# Fitting an antibody to the strands and loops of a Bacteriovorax protein

A surface that mixes lysines with tyrosines and aliphatic side chains poses a double problem: a partner has to cover the nonpolar groups without stranding charges or backbone amides away from water. Here such a surface was formed by strands and loops of the Phage-Barnase-EndoU-ColicinE5/D-RelE like nuclease 3 domain-containing protein from an unclassified Bacteriovorax, and the binder was an antibody Fv.

Target sequence: MKPTSLSEIKISPANIGIALITKLEIDLVHVNYGLDCNTKKYKGKARSNFSEVEIANIFSSLEGLFLNPTGKKDEYLYFAYKIKYLKKFHLLAFCIHKNSINTAGIITLYKIKN

Starting antibody: VH: QVQLQESGPGLVKPSETLSLTCTVSGGSVSSSDYFWGWIRQPPGKGLEWIGSIYVGVITFYNPSLKSRVTISVDTSKNQFSLKMNSMTAADTAVYYCAREPVPTVDERRRDAAGLLDYWGQGTLVTVSS VL: QSALTQPPSVSGAPGQRVAISCTGSSANIGAGSSVHWYQQLPRTAPKLLIYGSDLRPSGVPDRFSGSQSGTSASLVITGLQPEDEADYFCQSYDFNNQYAVFGTGTKVTVL

Structure prediction before any mutation:
């Protein structure tokens, strides 16, 4: 059985300029295992071990920053940013639906190799 | 140093499909640090963004072109490509590939979203019967 | 697609100051999107000149500077030199179009 752990969590509000985010949608399996873009399968072992709380803390560190969308497709605004967390750069990608601007869907988070 | 080089036909007949390839050297096309984009410039005119790809995640297109444009990647050849259907004389232009860094959250609160830091030399595509 | 508006041309004598405006809207520059500037010498590809509205890449002289305010941005060239004769394009993301939009371009002529 493939693990699926889609959840919604409330966070301390994070104002990122174009939106005030109060809630995250997270799929922990997608975040911690990653999807292989060539095979479209999850890797056999976790690339990371982020908890929902850690992801929320990373996201809340964006409070007070003005973030431009890095793309738009259909009804979603997309954001892909490198962020420093615990002295290491991470890639954080998330999206916001135009009709639900207070919720960020976490697409990916992982530590960038040097 | 990363380098980008466009390749493809310089002449395309009306109604046919343009196919261009950008070869990346000095870096990896599959790097999560970058979007890879296509831009065009009709002779003597300004720049028009066509689209960009974040490999394995999503492709973004200029809304005015999206019905006839496809951007794809071949990671084994370290290349990304542009296909544009139904070419007309108005599509005659120099076509550039370019690299767009994923912006970094900066303490100065200025991000570099949309930045195109390296460009290919360009290839002229003429649409003529 | 909408474009950012630039004057078609500006000119100055060597040593003078020229400024190039880049006028957008509340959907791009006015929403806080950064503005990037490219220099295109004759028959060459554009080259990054200013990014993040006011930052210079390594190798760009400090006589080039940028700024952003309201719905507009500006590129200033001080100490104008003959090699600065080129086309200059601004660029920003547009919140409504979600892609890079370029300015209409400005030809700088050195007299």
């Amino acid at each position: 059985m493939k693990p699926t752990s889609l959840s919604e969590i409330k966070i301390s509000p994070a104002n990122i300029g174009i939106a005030l985010i109060t809630k995250l949608e997270i799929d922990l399996v997608h975040v911690n295992y990653g999807l292989d873009c060539n095979t479209k399968k999850y890797k056999g072992k976790a690339r990371s071990n982020f908890s929902e709380v850690e992801i929320a803390n990373i996201f809340s560190s964006l409070e007070g920053l003005f973030l431009n969308p890095t793309g738009k497709k259909d009804e979603y605004l997309y954001f892909a940013y490198k962020i420093k967390y615990l002295k290491k750069f991470h890639l954080l990608a998330f999206c916001i639906h135009k009709n639900s601007i207070n919720t960020a869907g976490i697409i990916t988070l992982y530590k960038i190799k040097n | 140093q990363v380098q980008l080089q466009e390749s493809g036909p310089g002449l395309v007949k009306p109604s046919e499909t343009l196919s261009l390839t950008c070869t990346v050297s000095g870096g990896s096309v599959s790097s999560s640090d970058y979007f890879w984009g296509w831009i065009r410039q009709p002779p003597g005119k300004g720049l028009e963004w066509i689209g960009s790809i974040y490999v394995g995640v999503i492709t973004f297109y200029n809304p005015s072109l999206k019905s006839r444009v496809t951007i794809s990647v071949d990671t084994s050849k370290n290349q990304f490509s542009l296909k544009m259907n139904s070419m007309t004389a108005a599509d005659t232009a120099v076509y550039y590939c370019a690299r767009e860094p994923v912006p970094t959250v900066d303490e100065r609160r200025r991000d570099a979203a949309g930045l195109l830091d390296y460009w290919g030399q360009g290839t002229l595509v003429t649409v003529s019967s | 697609q909408s474009a950012l508006t630039q004057p078609p041309s500006v000119s100055g004598a060597p040593g003078q100051r020229v400024a190039i405006s880049c006028t957008g809207s509340s959907a791009n520059i006015g929403a806080g999107s950064s503005v990037h500037w490219y220099q295109q010498l004759p028959r060459t590809a554009p080259k990054l000149l200013i990014y993040g509205s006011d930052l210079r890449p390594s190798g760009v002289p400090d006589r080039f500077s940028g700024s952003q305010s309201g719905t507009s941005a500006s590129l200033v060239i001080t100490g104008l030199q003959p090699e600065d004769e080129a086309d200059y394009f601004c660029q920003s993301y547009d919140f409504n179009n979600q892609y890079a939009v370029f300015g209409t371009g400005t030809k700088v002529t050195v007299l």

All structures and outcomes were predicted computationally, and none was tested by experiment. Each mutant was made from and compared with the reference, the best design up to that point. HC and LC mark the antibody's heavy and light chains, each numbered sequentially; residues without a prefix belong to the target.

## LC Q98L

LC Q98, in CDR-L3, lay against target K72. With leucine in its place, predicted affinity decreased. The leucine kept K72 and reached L77, while elsewhere HC D33 gained contact with K82 and LC S33 lost a hydrogen bond to N68. Reaching L77 was apparently not enough, and the starting design remained the reference.

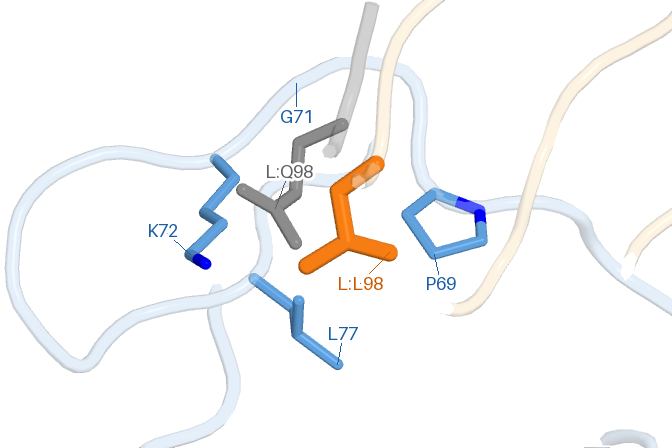
LC Q98L with target P69, G71, K72 and L77; close-ups show the old side chain in gray, the new in orange and the target in blue. In every panel, a dashed line is a polar contact in that particular model; only those that persist from model to model count as bonds in the text.

## HC D33E

In CDR-H1, HC D33 only grazed target K82 and I112. The glutamate mutant outperformed the start in silico and became the reference. HC E33 lay against K82 and formed a salt bridge with it, probably because the extra methylene brought the carboxylate within reach. HC S32, HC F35 and HC Y54 also gained contacts, while LC S33 and LC Y93 lost some.

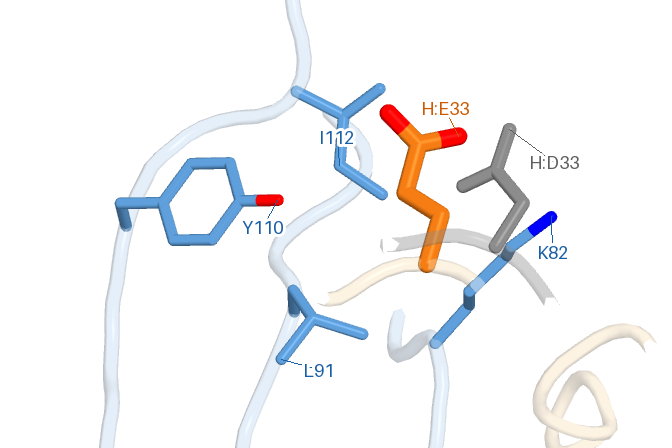
HC D33E with target K82, L91, Y110 and I112.

## LC Q98R

Arginine replaced LC Q98, which now touched target G71 and K72. The mutant scored below the reference and was dropped. Only the G71 contact survived, suggesting that a positive side chain was poorly suited to a place beside the lysine.

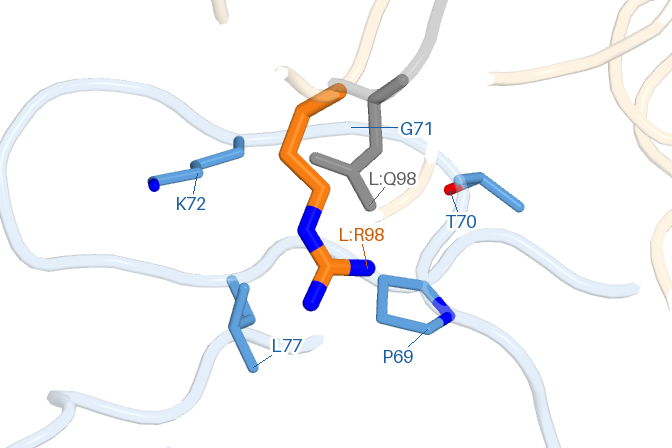
LC Q98R with target P69 through K72 and L77.

## HC E33M

HC E33, the salt-bridge partner of target K82, was changed to methionine. Predicted affinity was about the same, and glutamate stayed. Methionine gave up the charge pair but touched K82, L91 and I112, so broader nonpolar contact may have compensated.

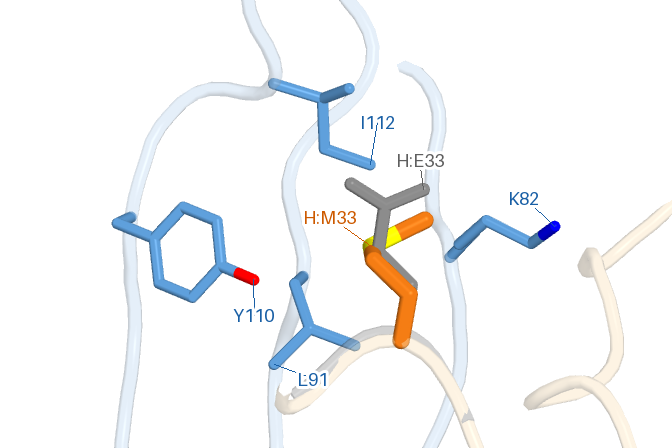
HC E33M beside target K82, L91, Y110 and I112.

## HC V102L

HC V102, in CDR-H3, nestled against the target strand residues A80, Y81 and L91. Leucine there was computed to be unfavorable and was not kept. Although larger, it lost L91; HC S32 also came off L91, and HC T104 off K82. Valine's compact, beta-branched shape probably fitted better.

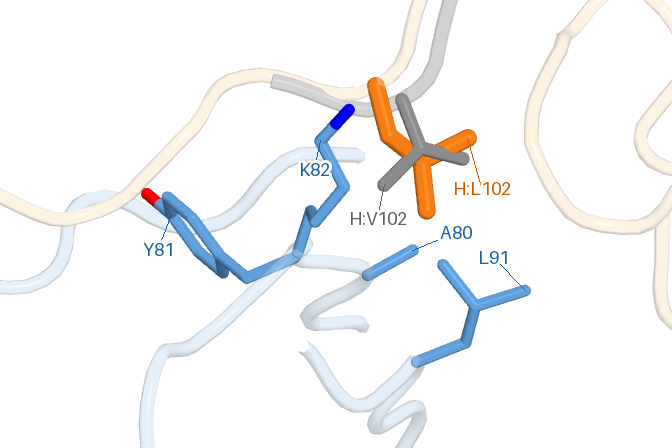
HC V102L with target A80, Y81, K82 and L91.

## HC P103W/V105W

Tryptophans replaced two CDR-H3 residues whose backbones were hydrogen-bonded to that of target K82. HC P103 also touched T70 and Y81, and HC V105 touched L65, Y81 and I83. Predicted affinity decreased sharply, and the pair was discarded. The mutant could not be placed reliably on the target, leaving its contacts unknown. The bulky rings may have prevented backbone pairing, though neither was tested alone.

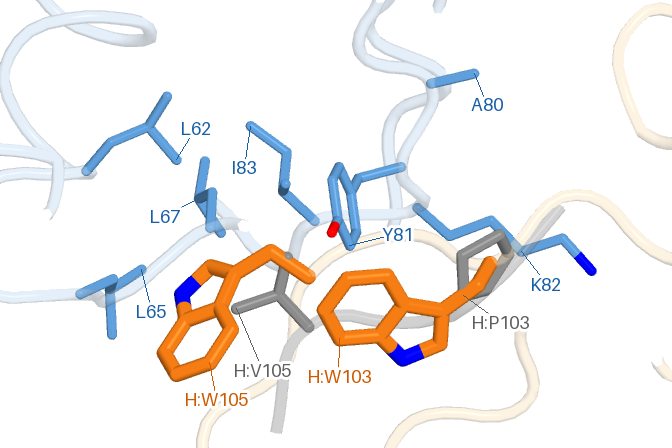
HC P103W/V105W overlaid on the reference pose, with target residues including L65, Y81, K82 and I83.

## HC Y54K/I58V

In CDR-H2, HC Y54 rested on target A80, and HC I58 on K73 and Y78. The double mutant scored far below the reference, which was retained. The lysine met L91 instead of A80, the valine kept only Y78, and HC S32 and HC V57 lost contacts. Reduced packing and a charge beside nonpolar surface were both plausible causes, but could not be separated.

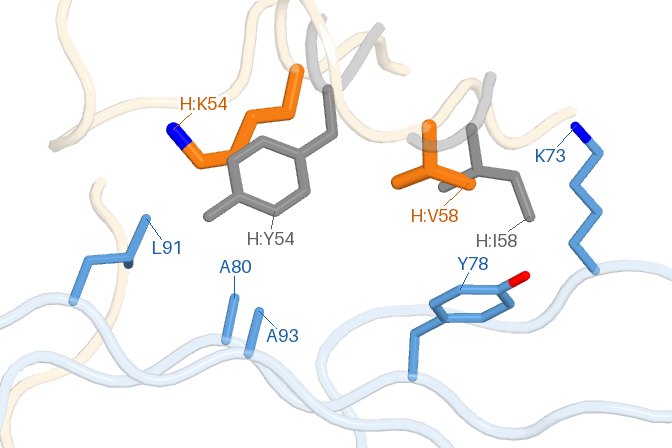
HC Y54K/I58V with target K73, Y78, A80, L91 and A93.

## HC I58M / LC Y93N

HC I58 contacted target K73 and Y78, while LC Y93 hydrogen-bonded to the T70 backbone. Mutating both left predicted affinity essentially unchanged, and neither mutation was adopted. Methionine kept the isoleucine's partners, whereas asparagine lost the bond and only brushed N68 and P69. New hydrogen bonds, from HC S32 to Y110 and HC D111 to the N68 backbone, may have offset this and other losses.

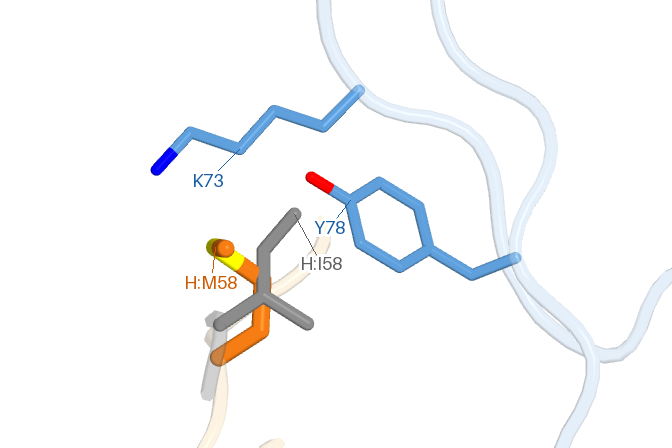
HC I58M with target K73 and Y78.

## HC T104V

HC T104, which lay along target K82, became the similarly shaped valine. The mutant scored level with the reference, so threonine remained. Valine preserved the K82 contact, implying that the hydroxyl contributed little.

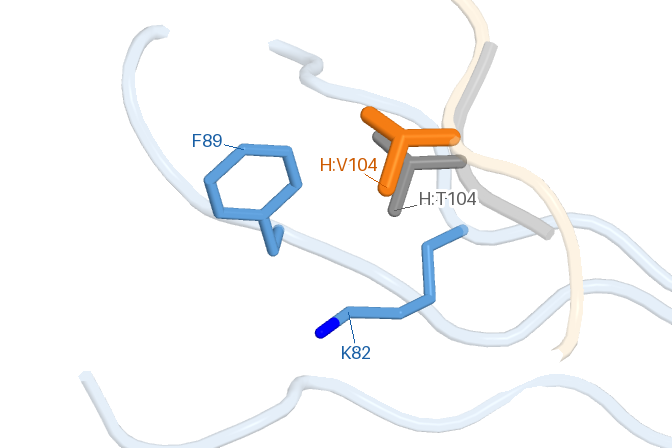
HC T104V beside target K82 and F89.

## LC F95N

LC F95 leaned on target N68, in a loop. Asparagine was computed to be roughly neutral and was not carried forward. It scarcely reached N68, while HC D111 gained packing against Y81. The ring's contribution seemed modest or easily replaced.

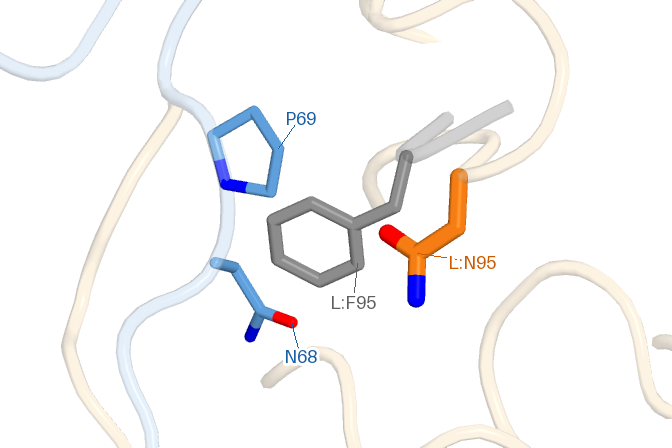
LC F95N with target N68 and P69.

## HC F35W

HC F35, a CDR-H1 residue touching target A80, was enlarged to tryptophan. The mutant underperformed badly in silico and was set aside. The indole lost A80 and only skimmed T70, from which HC P103 withdrew. Although HC V55 gained contact with C37, the larger ring probably disturbed the fit of neighboring CDR-H3.

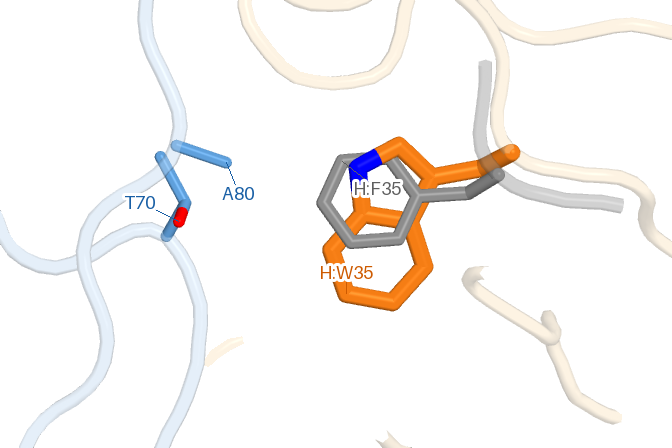
HC F35W with target T70 and A80.

## HC T59V

HC T59, in CDR-H2, made only glancing contact with target K73. Predicted affinity held steady with valine, and the reference stood. LC Y93 gained packing against T70, but the valine remained as marginal as the threonine, which likely explained the indifference.

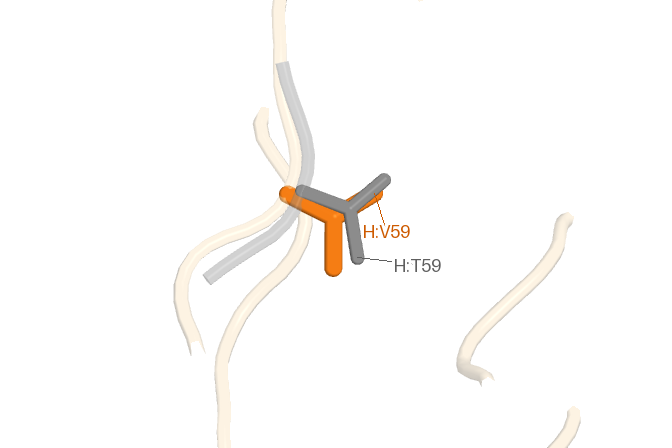
HC T59V, with no target residue near enough to be drawn.

## HC V102A

HC V102, seated on target A80, Y81 and L91, was trimmed to alanine. Predicted affinity decreased, so valine was kept. Alanine reached only A80. Together with the leucine mutant, this suggested a need for a particular shape as well as sufficient nonpolar volume.

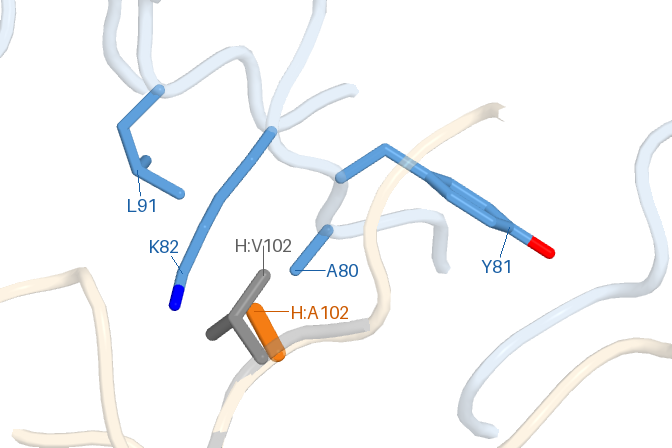
HC V102A beside target A80, Y81, K82 and L91.

## HC T59Q/V102W

Glutamine replaced HC T59, at the fringe of target K73, and tryptophan replaced HC V102, against A80, Y81 and L91. The combination was computed to be strongly unfavorable and was rejected. Glutamine stayed peripheral. Tryptophan added L92 and A93 to the valine's partners, but HC S32, HC V57 and HC P103 lost contacts. The ring may have wedged the surfaces apart, although its effect was not isolated.

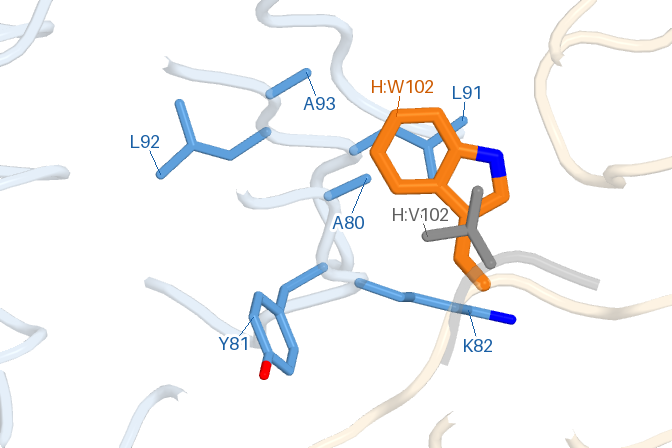
HC V102W with target A80 through K82 and L91 through A93.

## HC T59P / LC Q98Y

HC T59 hardly reached target K73, and LC Q98 lay against G71 and K72. With proline and tyrosine in their places, predicted affinity increased, and this mutant became the reference. Proline settled against K73, which HC I58 released, while tyrosine spanned P69, G71, K72 and L77. The proline may have stiffened CDR-H2, and the flat ring may have covered this patch better than leucine or arginine had. Either or both could have supplied the gain.

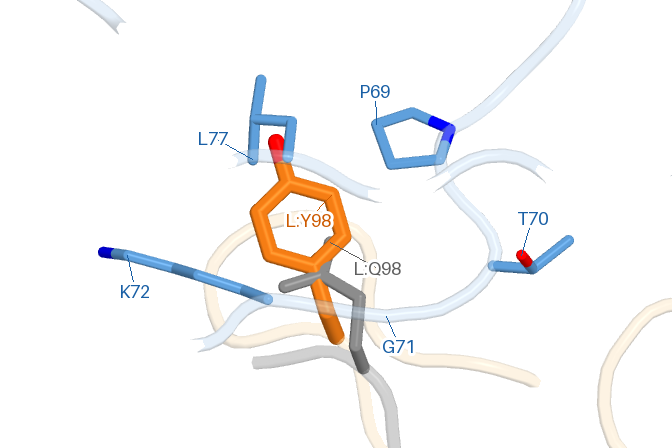
LC Q98Y with target P69 through K72 and L77.

## HC F60W/D111Q

HC F60 covered target G71, K72, K73 and Y78, and HC D111, in CDR-H3, hydrogen-bonded to N68 and Y81. The double mutant scored far below the reference and was abandoned. Tryptophan lost both lysines and bonded to the T70 backbone. Glutamine kept the aspartate's bonds and added others to the backbones of F66 and N68. The extra hydrogen bonds perhaps could not repay the lost packing, the lost negative charge, or both.

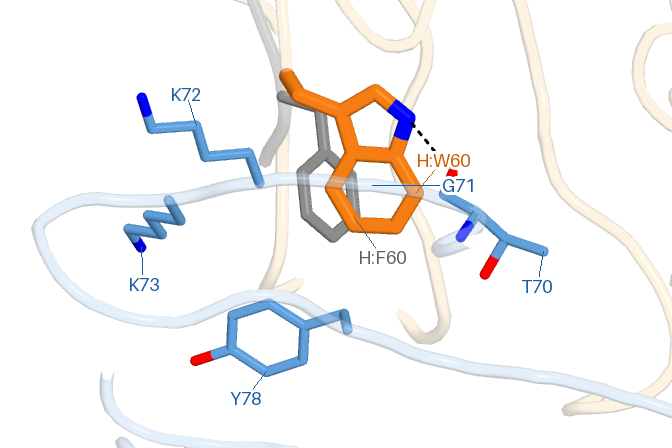
HC F60W with target T70 through K73 and Y78.

## HC E100R

HC E100, in CDR-H3, had no persistent contact with the target. The arginine mutant performed about as well as the reference in silico and was not adopted. It gained a hydrogen bond to the T70 backbone, so the contacts alone did not explain the lack of change.

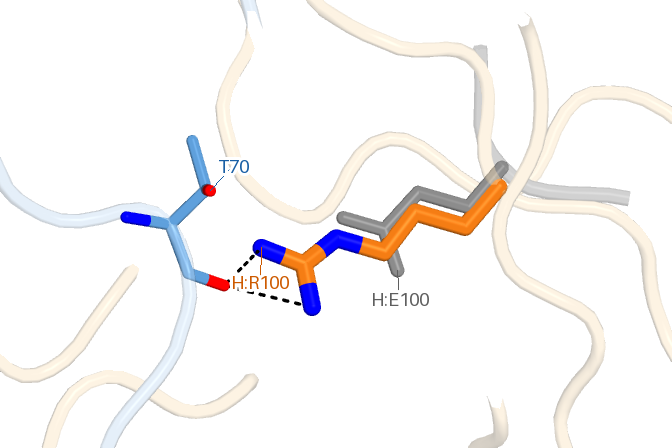
HC E100R with target T70.

## What the target asked of a binder

The best design overall carried HC D33E/T59P and LC Q98Y. It scored far above the start, and its interface was predicted with confidence.

Final antibody: VH: QVQLQESGPGLVKPSETLSLTCTVSGGSVSSSEYFWGWIRQPPGKGLEWIGSIYVGVIPFYNPSLKSRVTISVDTSKNQFSLKMNSMTAADTAVYYCAREPVPTVDERRRDAAGLLDYWGQGTLVTVSS VL: QSALTQPPSVSGAPGQRVAISCTGSSANIGAGSSVHWYQQLPRTAPKLLIYGSDLRPSGVPDRFSGSQSGTSASLVITGLQPEDEADYFCQSYDFNNYYAVFGTGTKVTVL

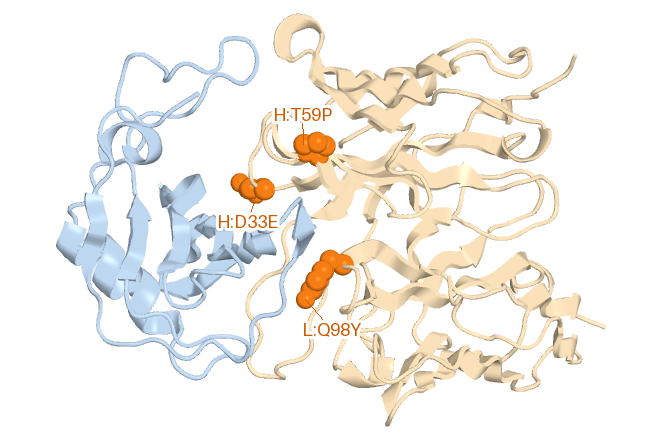
The final complex, with the target pale blue, the antibody pale orange and the side chains of HC D33E/T59P and LC Q98Y as orange spheres.

The predictions favored a CDR-H3 lying closely along the target strand from A80 to I83. HC P103 and HC V105 paired with the K82 backbone, and valine at HC 102 outperformed both alanine and leucine. Around them, HC F35 and HC Y54 covered A80, HC F60 covered G71 through K73 and Y78, and HC D111 bonded to N68 and Y81.

At HC 33, the predictions favored a side chain long enough to engage K82, with glutamate and methionine serving about equally. They also favored proline at HC 59 together with tyrosine at LC 98. HC 100, HC 104 and LC 95 tolerated the mutations tried.

They disfavored leucine or arginine at LC 98, the HC Y54K/I58V pair, and added bulk in the close-fitting core, where every mutant that introduced tryptophan scored far below its reference. Additional contacts or hydrogen bonds did not in themselves raise predicted affinity; preserving the existing fit appeared to matter more.